Changing a nanobody against a bacterial outer membrane usher protein

Target, an outer membrane usher protein from Gammaproteobacteria, possibly a single domain: MDIENSVITTTLTEGAIGYAKLDTRKGYQIMGVIRLADGSHPPLGISVKDETSHKELGLVADGGFVYLNGIQDDSKLTLRWGDKSCFIQPPKSSNLTTGTVILPCIS

Starting nanobody, numbered sequentially rather than by an antibody scheme: QVQLQESGGGLVQAGGSLRLSCAASGSISSFAYMGWYRQAPGKQRELVAVIIVGVPSYADSVKGRFTISRDNAKNTVYLQMDSLRPEDTAVYYCNAKANDPSATTYWGQGTQVTVSS

All structures and effects on binding here were computed, and nothing was tested at the bench.

Round 1. The starting nanobody, serving as template, received S to F at position 57, Y to K at 58 and N to D at 99, and predicted binding was weaker. In CDR2, F57 still lay against target A61 and D62 but lost serine's hydrogen bond to the D62 backbone, while position 58 remained peripheral. In CDR3, D99 kept asparagine's hydrogen bonds to target Y67 and N69. The salt bridge from binder K97 to target E56 also disappeared, so no single cause stood out.

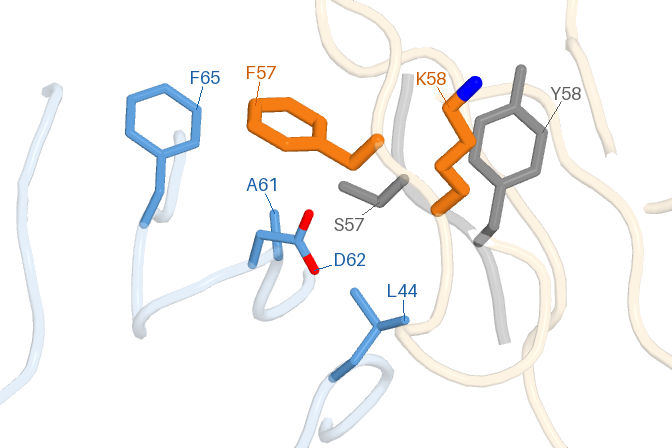
S to F at 57 and Y to K at 58 near target L44, A61, D62 and F65, with old side chains gray, new ones orange and target residues blue. Dashes in these pictures mark polar contacts in a single prediction; the text goes by what most predictions agree on, which may be fewer bonds.

Round 2. With S to T at position 57 alone, predicted binding fell sharply. The complex could no longer be modelled reliably. Threonine keeps a hydroxyl, so its extra methyl may have crowded target A61 and D62 or turned that hydroxyl away from the backbone.

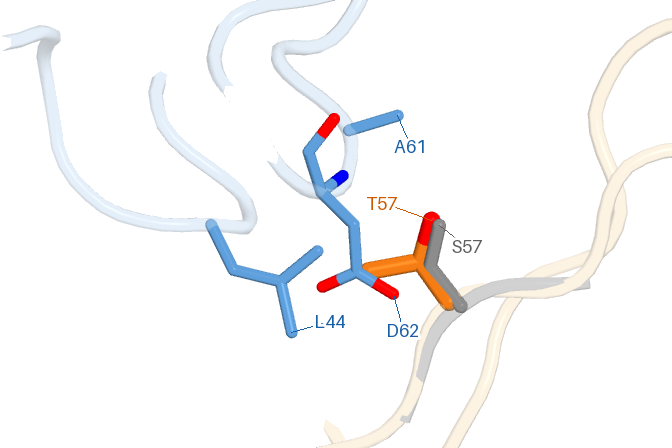
S to T at 57, overlaid on the template's pose, beside target L44, A61 and D62.

Round 3. Combining V to F at position 53, K to W at 97 and A to G at 103 gave much weaker predicted binding. Binder V53 had rested on target Y67, K97 had paired with target E56, and A103 had only grazed the surface. No dependable pose emerged. The new rings may have been too bulky, but their effects could not be separated.

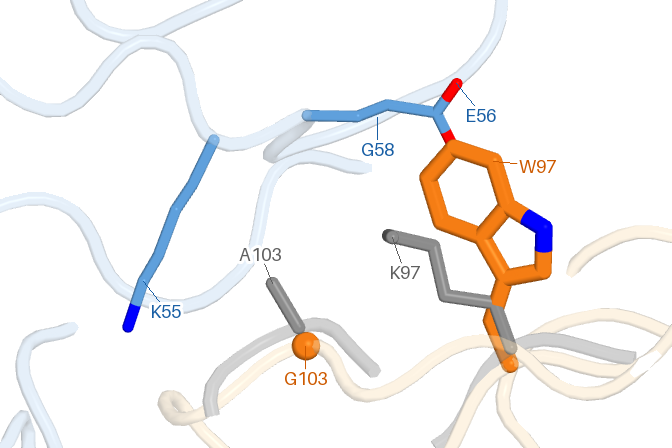
K to W at 97 and A to G at 103, overlaid on the template's pose, near target K55, E56 and G58.

Round 4. S to A at position 57 greatly weakened predicted binding. The nanobody's placement became uncertain. Since alanine removes only the hydroxyl, this suggested that the hydrogen bond to the target's D62 backbone mattered, and that being small was not enough.

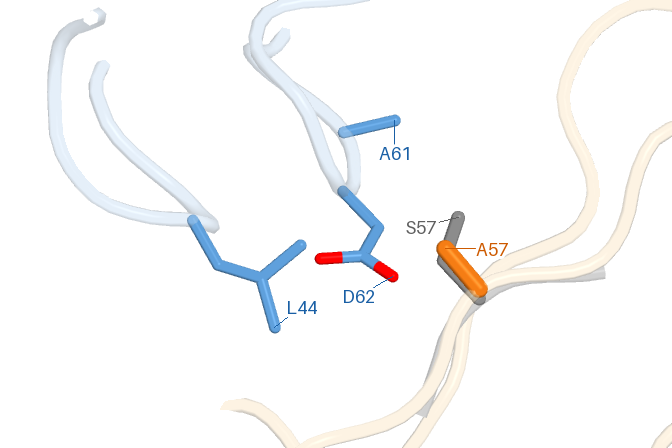
S to A at 57 beside target L44, A61 and D62.

Round 5. Tried by itself, S to F at position 57 left predicted binding far weaker. The ring could not replace serine's hydrogen bond to target D62, and no convincing complex formed. Why the same change was less damaging with its companions in round 1 was unclear.

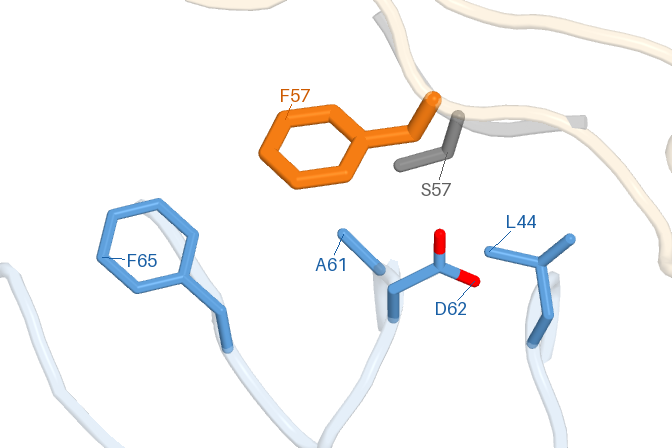
S to F at 57 near target L44, A61, D62 and F65.

Round 6. The changes were I to A at position 52, A to S at 59 and D to Y at 100, and predicted binding dropped steeply. Binder I52 had packed against target L59, whereas the other positions had scarcely reached target L44 and N69. Lost hydrophobic contact at 52 was a plausible cause, though there was no trustworthy pose to inspect.

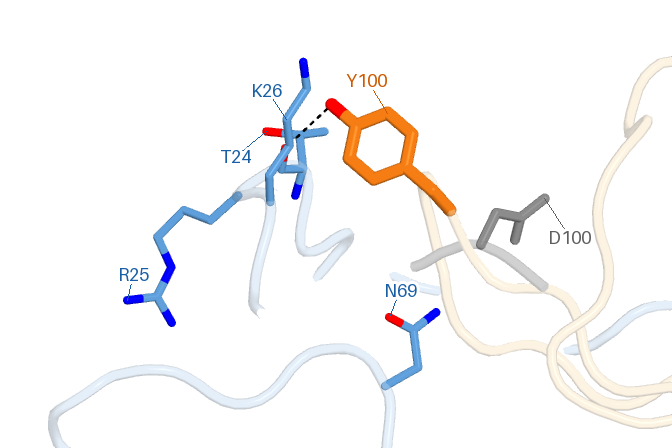
D to Y at 100 near target T24, R25, K26 and N69.

Round 7. Predicted binding after I to T at position 52 was much weaker. The model found no settled arrangement. Threonine is branched like isoleucine but shorter and polar, and its hydroxyl probably made a poor neighbour for target L59.

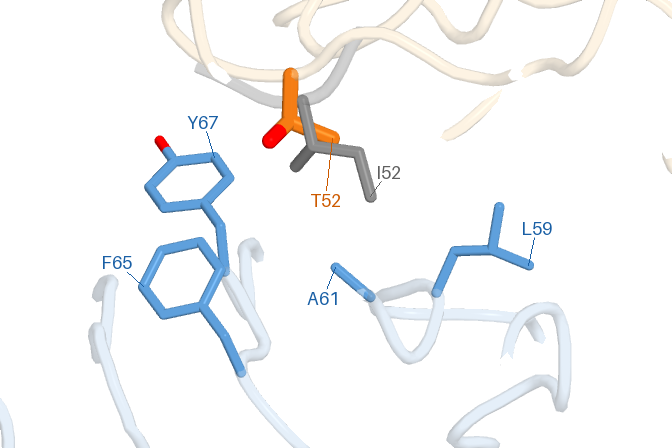
I to T at 52, overlaid on the template's pose, among target L59, A61, F65 and Y67.

Round 8. Y to I at position 58, N to Y at 99 and P to S at 101 together made predicted binding far weaker. Binder Y58 had been marginal, N99 had hydrogen bonded to target Y67 and N69, and P101 had leaned on target K26. Enlarging 99 or loosening the loop at 101 could each explain why the pose became unreliable.

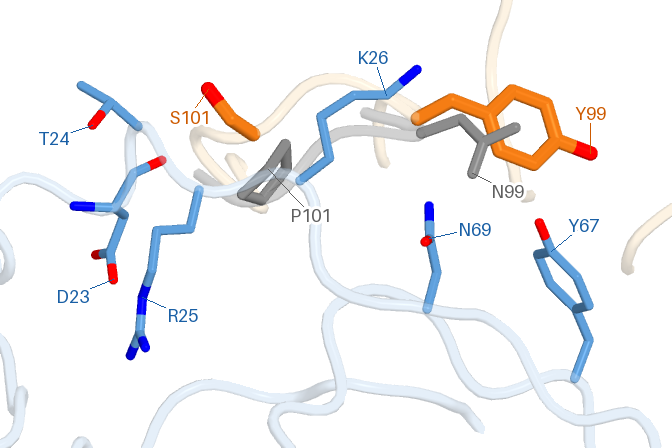
P to S at 101 and N to Y at 99, overlaid on the template's pose, near target R25, K26, Y67 and N69.

Round 9. For Y in place of K at position 97, the prediction was much weaker binding. No credible pose remained. The change removed the charge that paired with target E56 and swapped a flexible chain for a rigid ring, and either might have been responsible.

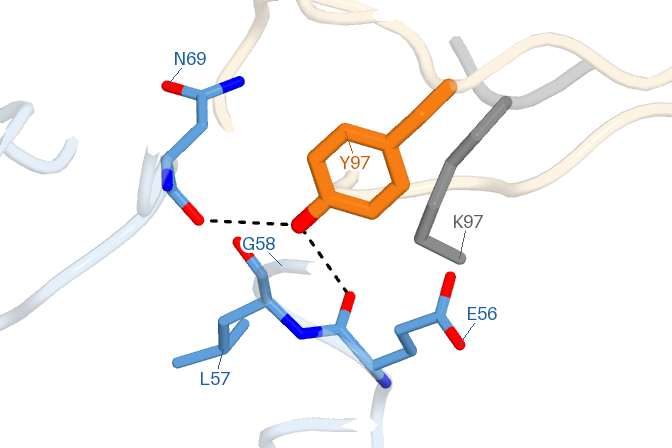
K to Y at 97 near target E56, L57, G58 and N69.

Round 10. P to N at position 101 made predicted binding stronger. Where proline had only packed against target K26, asparagine hydrogen bonded to the backbone of target R25, suggesting that this loop welcomed a polar partner. Binder I52 also gained contact with target A61. The salt bridge from binder K97 to target E56 was lost, so it appeared dispensable. This design became the template.

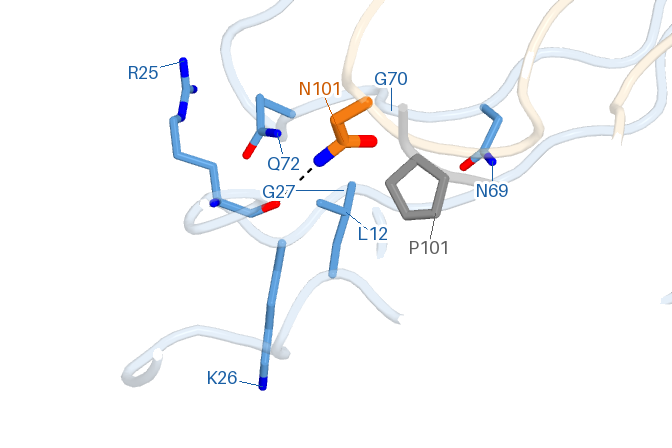
P to N at 101 near target R25, K26, G27 and G70.

Round 11. The new template took A to L at position 32, S to A at 57 and N to Y at 101, and predicted binding was far weaker. Binder A32, in CDR1, had sat against target Y67, where leucine may not have fitted. The other changes removed side chains that bonded to the target backbone at D62 and R25. The resulting pose was too uncertain to interpret.

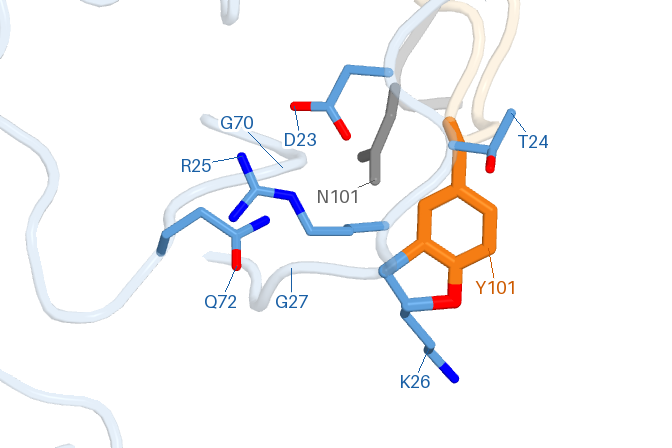
N to Y at 101 near target R25, K26, G27 and G70.

Round 12. Much weaker binding was predicted for I to R at position 52, S to R at 57 and D to A at 100. Arginine put a long, charged chain where binder I52 had met target L59 and A61, and another where S57 had fitted against target D62. Position 100 had made little contact. No reliable complex was found, and nearby D62 evidently did not rescue the added positive charge.

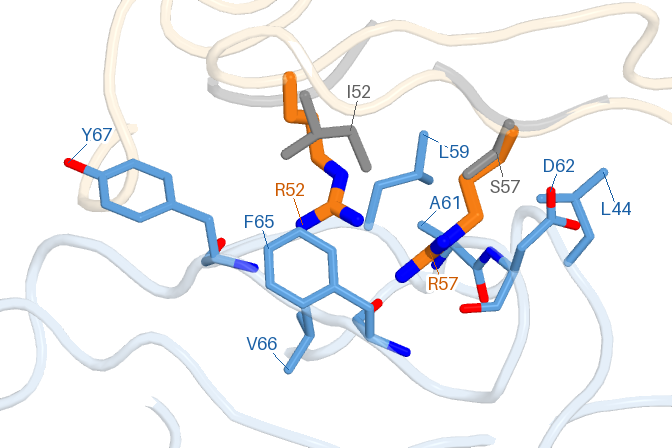
I to R at 52 and S to R at 57, overlaid on the template's pose, near target L59, A61, D62 and F65.

Round 13. S to A at position 57, now on the N101 template, again weakened predicted binding greatly. This time a pose survived, with A57 only brushing target L44 and D62. Serine's hydrogen bond to D62 was gone, as was one from the backbone of binder Y58. A new bond from binder K97 to target N69 did not compensate, supporting the idea that the hydroxyl anchored CDR2.

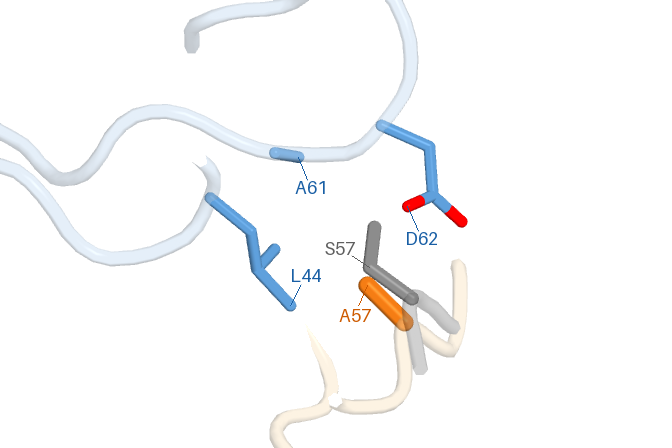
S to A at 57 with target L44, A61 and D62.

Round 14. With K to M at position 97, predicted binding grew stronger. Methionine packed on target E56 and L57 as lysine had, probably keeping a slender fit without the cost of burying an unpaired charge. Binder N101 now bonded to the backbone of target G27, and framework L47 reached target G45. The gain came despite binder Y58 and K63 losing polar links to target D62, and binder N99 losing its bond to target N69. M97 joined the template.

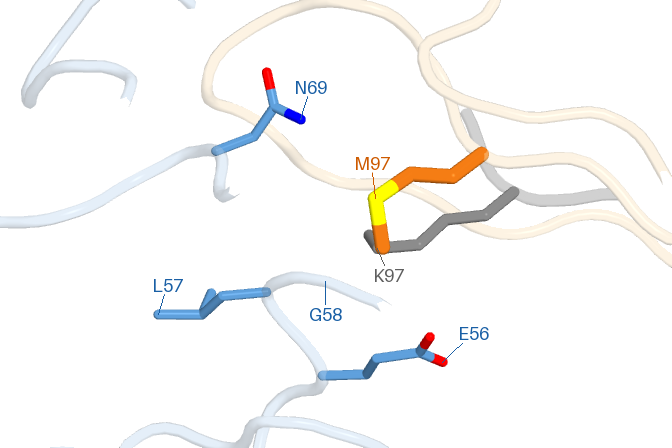
K to M at 97 against target E56, L57, G58 and N69.

Round 15. Changing I to V at position 52, V to I at 53 and P to I at 56 produced stronger predicted binding. Binder V52 kept target A61 and F65 but released L59, while I53 kept Y67 and released F65. Binder V50 and V55 picked up L59 and F65 respectively, and binder Y33 gained packing on target E56. Position 56 stayed at the margin, and binder L47 left target G45. CDR2 seemed to have redistributed its hydrophobic contacts, though no one change could be credited. All three entered the template.

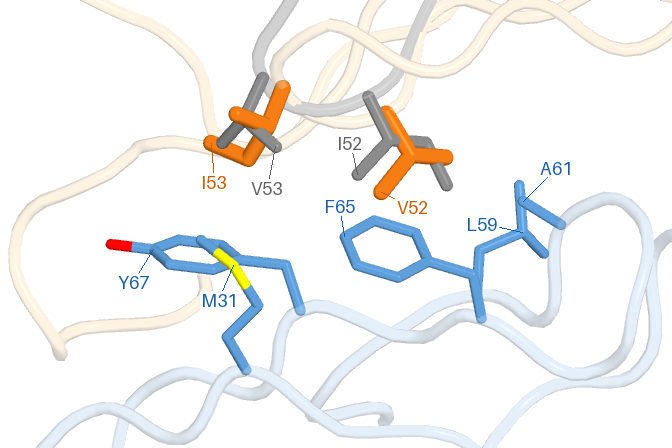
I to V at 52 and V to I at 53 near target L59, A61, F65 and Y67.

Round 16. V to I at position 52 and N to P at 101, both reversions, came with T to Q at 105, and predicted binding was much weaker. Binder V52 had lain on target A61 and F65, and T105 had hardly met the target. Proline could not reproduce N101's hydrogen bonds to the backbone of target G27 and G70, a likely but unisolated reason why no firm pose remained.

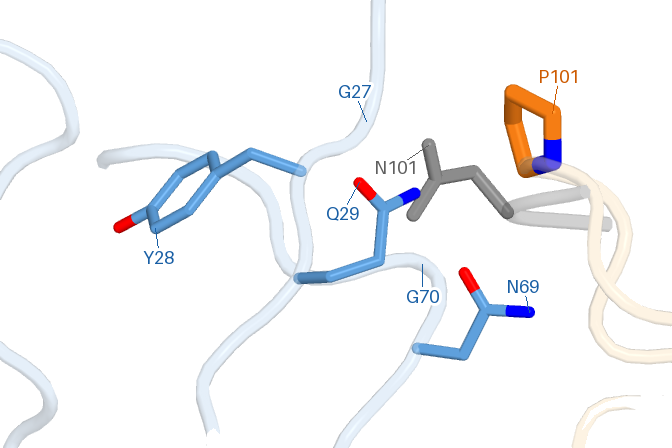
N to P at 101 near target G27, Y28, N69 and G70.

Round 17. After A to I at position 59, N to E at 99 and N to L at 101, predicted binding weakened markedly. Binder I59 stayed peripheral, and E99 kept the hydrogen bond to target Y67. L101 packed on target I8 and G27 but lost asparagine's backbone bonds. CDR3 gained main-chain hydrogen bonds to target N69, while binder M97 and A103 lost target G58 and L57 respectively, suggesting that the loop had shifted to a poorer fit.

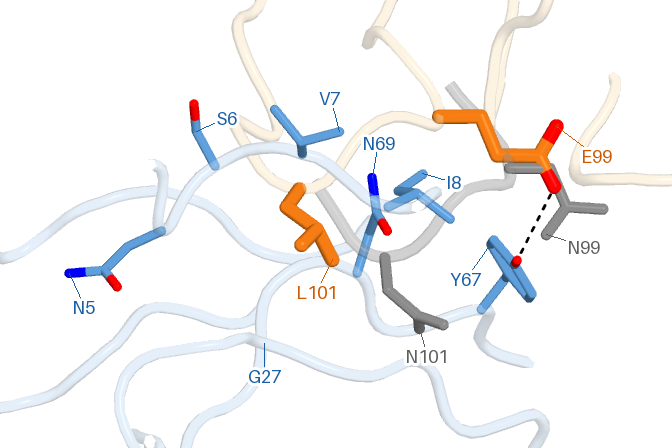
N to L at 101 and N to E at 99 near target I8, G27, Y67 and N69.

Round 18. M to F at position 97 resulted in far weaker predicted binding. Methionine had lain along target E56, L57 and G58, and phenylalanine gave no dependable pose. As both are hydrophobic, shape was the likelier problem, consistent with tyrosine alone and tryptophan in combination at this position.

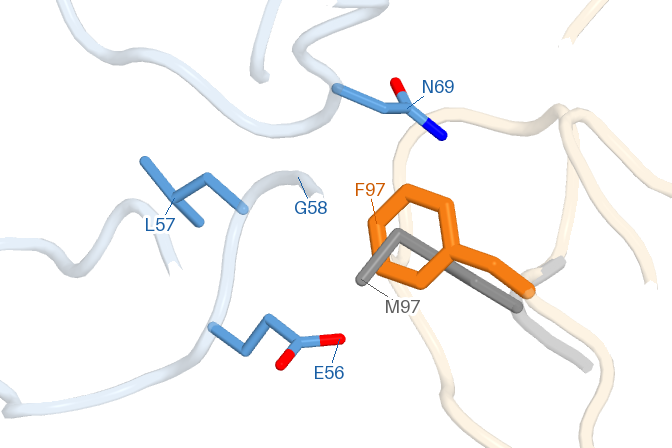
M to F at 97 near target E56, L57, G58 and N69.

The best design was the round 15 template, carrying V52, I53, I56, M97 and N101. Its interface was modelled with confidence, and its predicted binding was far stronger than at the start.

Final sequence: QVQLQESGGGLVQAGGSLRLSCAASGSISSFAYMGWYRQAPGKQRELVAVIVIGVISYADSVKGRFTISRDNAKNTVYLQMDSLRPEDTAVYYCNAMANDNSATTYWGQGTQVTVSS

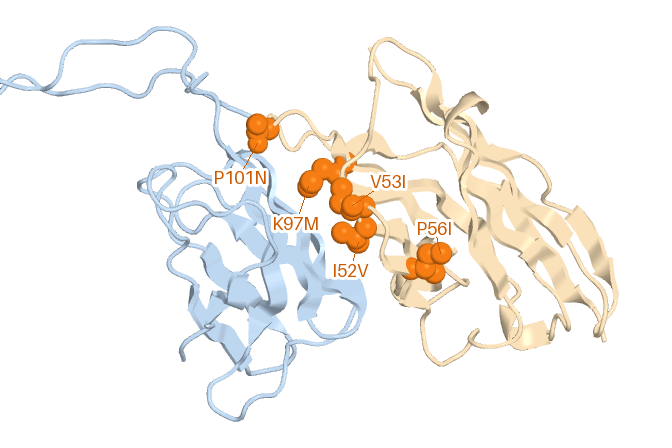
The final complex, with the target pale blue, the binder pale orange and the side chains that differ from the start as orange spheres.

Against this target, the predictions favored modest aliphatic side chains at binder positions 50, 52, 53 and 55, covering target L59, A61, F65 and Y67. Beside them they favored serine at 57, bonded to the target's D62 backbone. In CDR3 they preferred flexible, uncharged methionine at 97 along target E56 to G58, and asparagine at 101 to meet the backbone of target G27 and G70. Binder Y33 and N99 supplied hydrogen bonds to target E56 and Y67, though neither was tested alone. The changes to avoid were aromatic rings at 97, polar residues at 52 and every replacement tried for S57, with weaker evidence, from combined changes only, against giving up N101.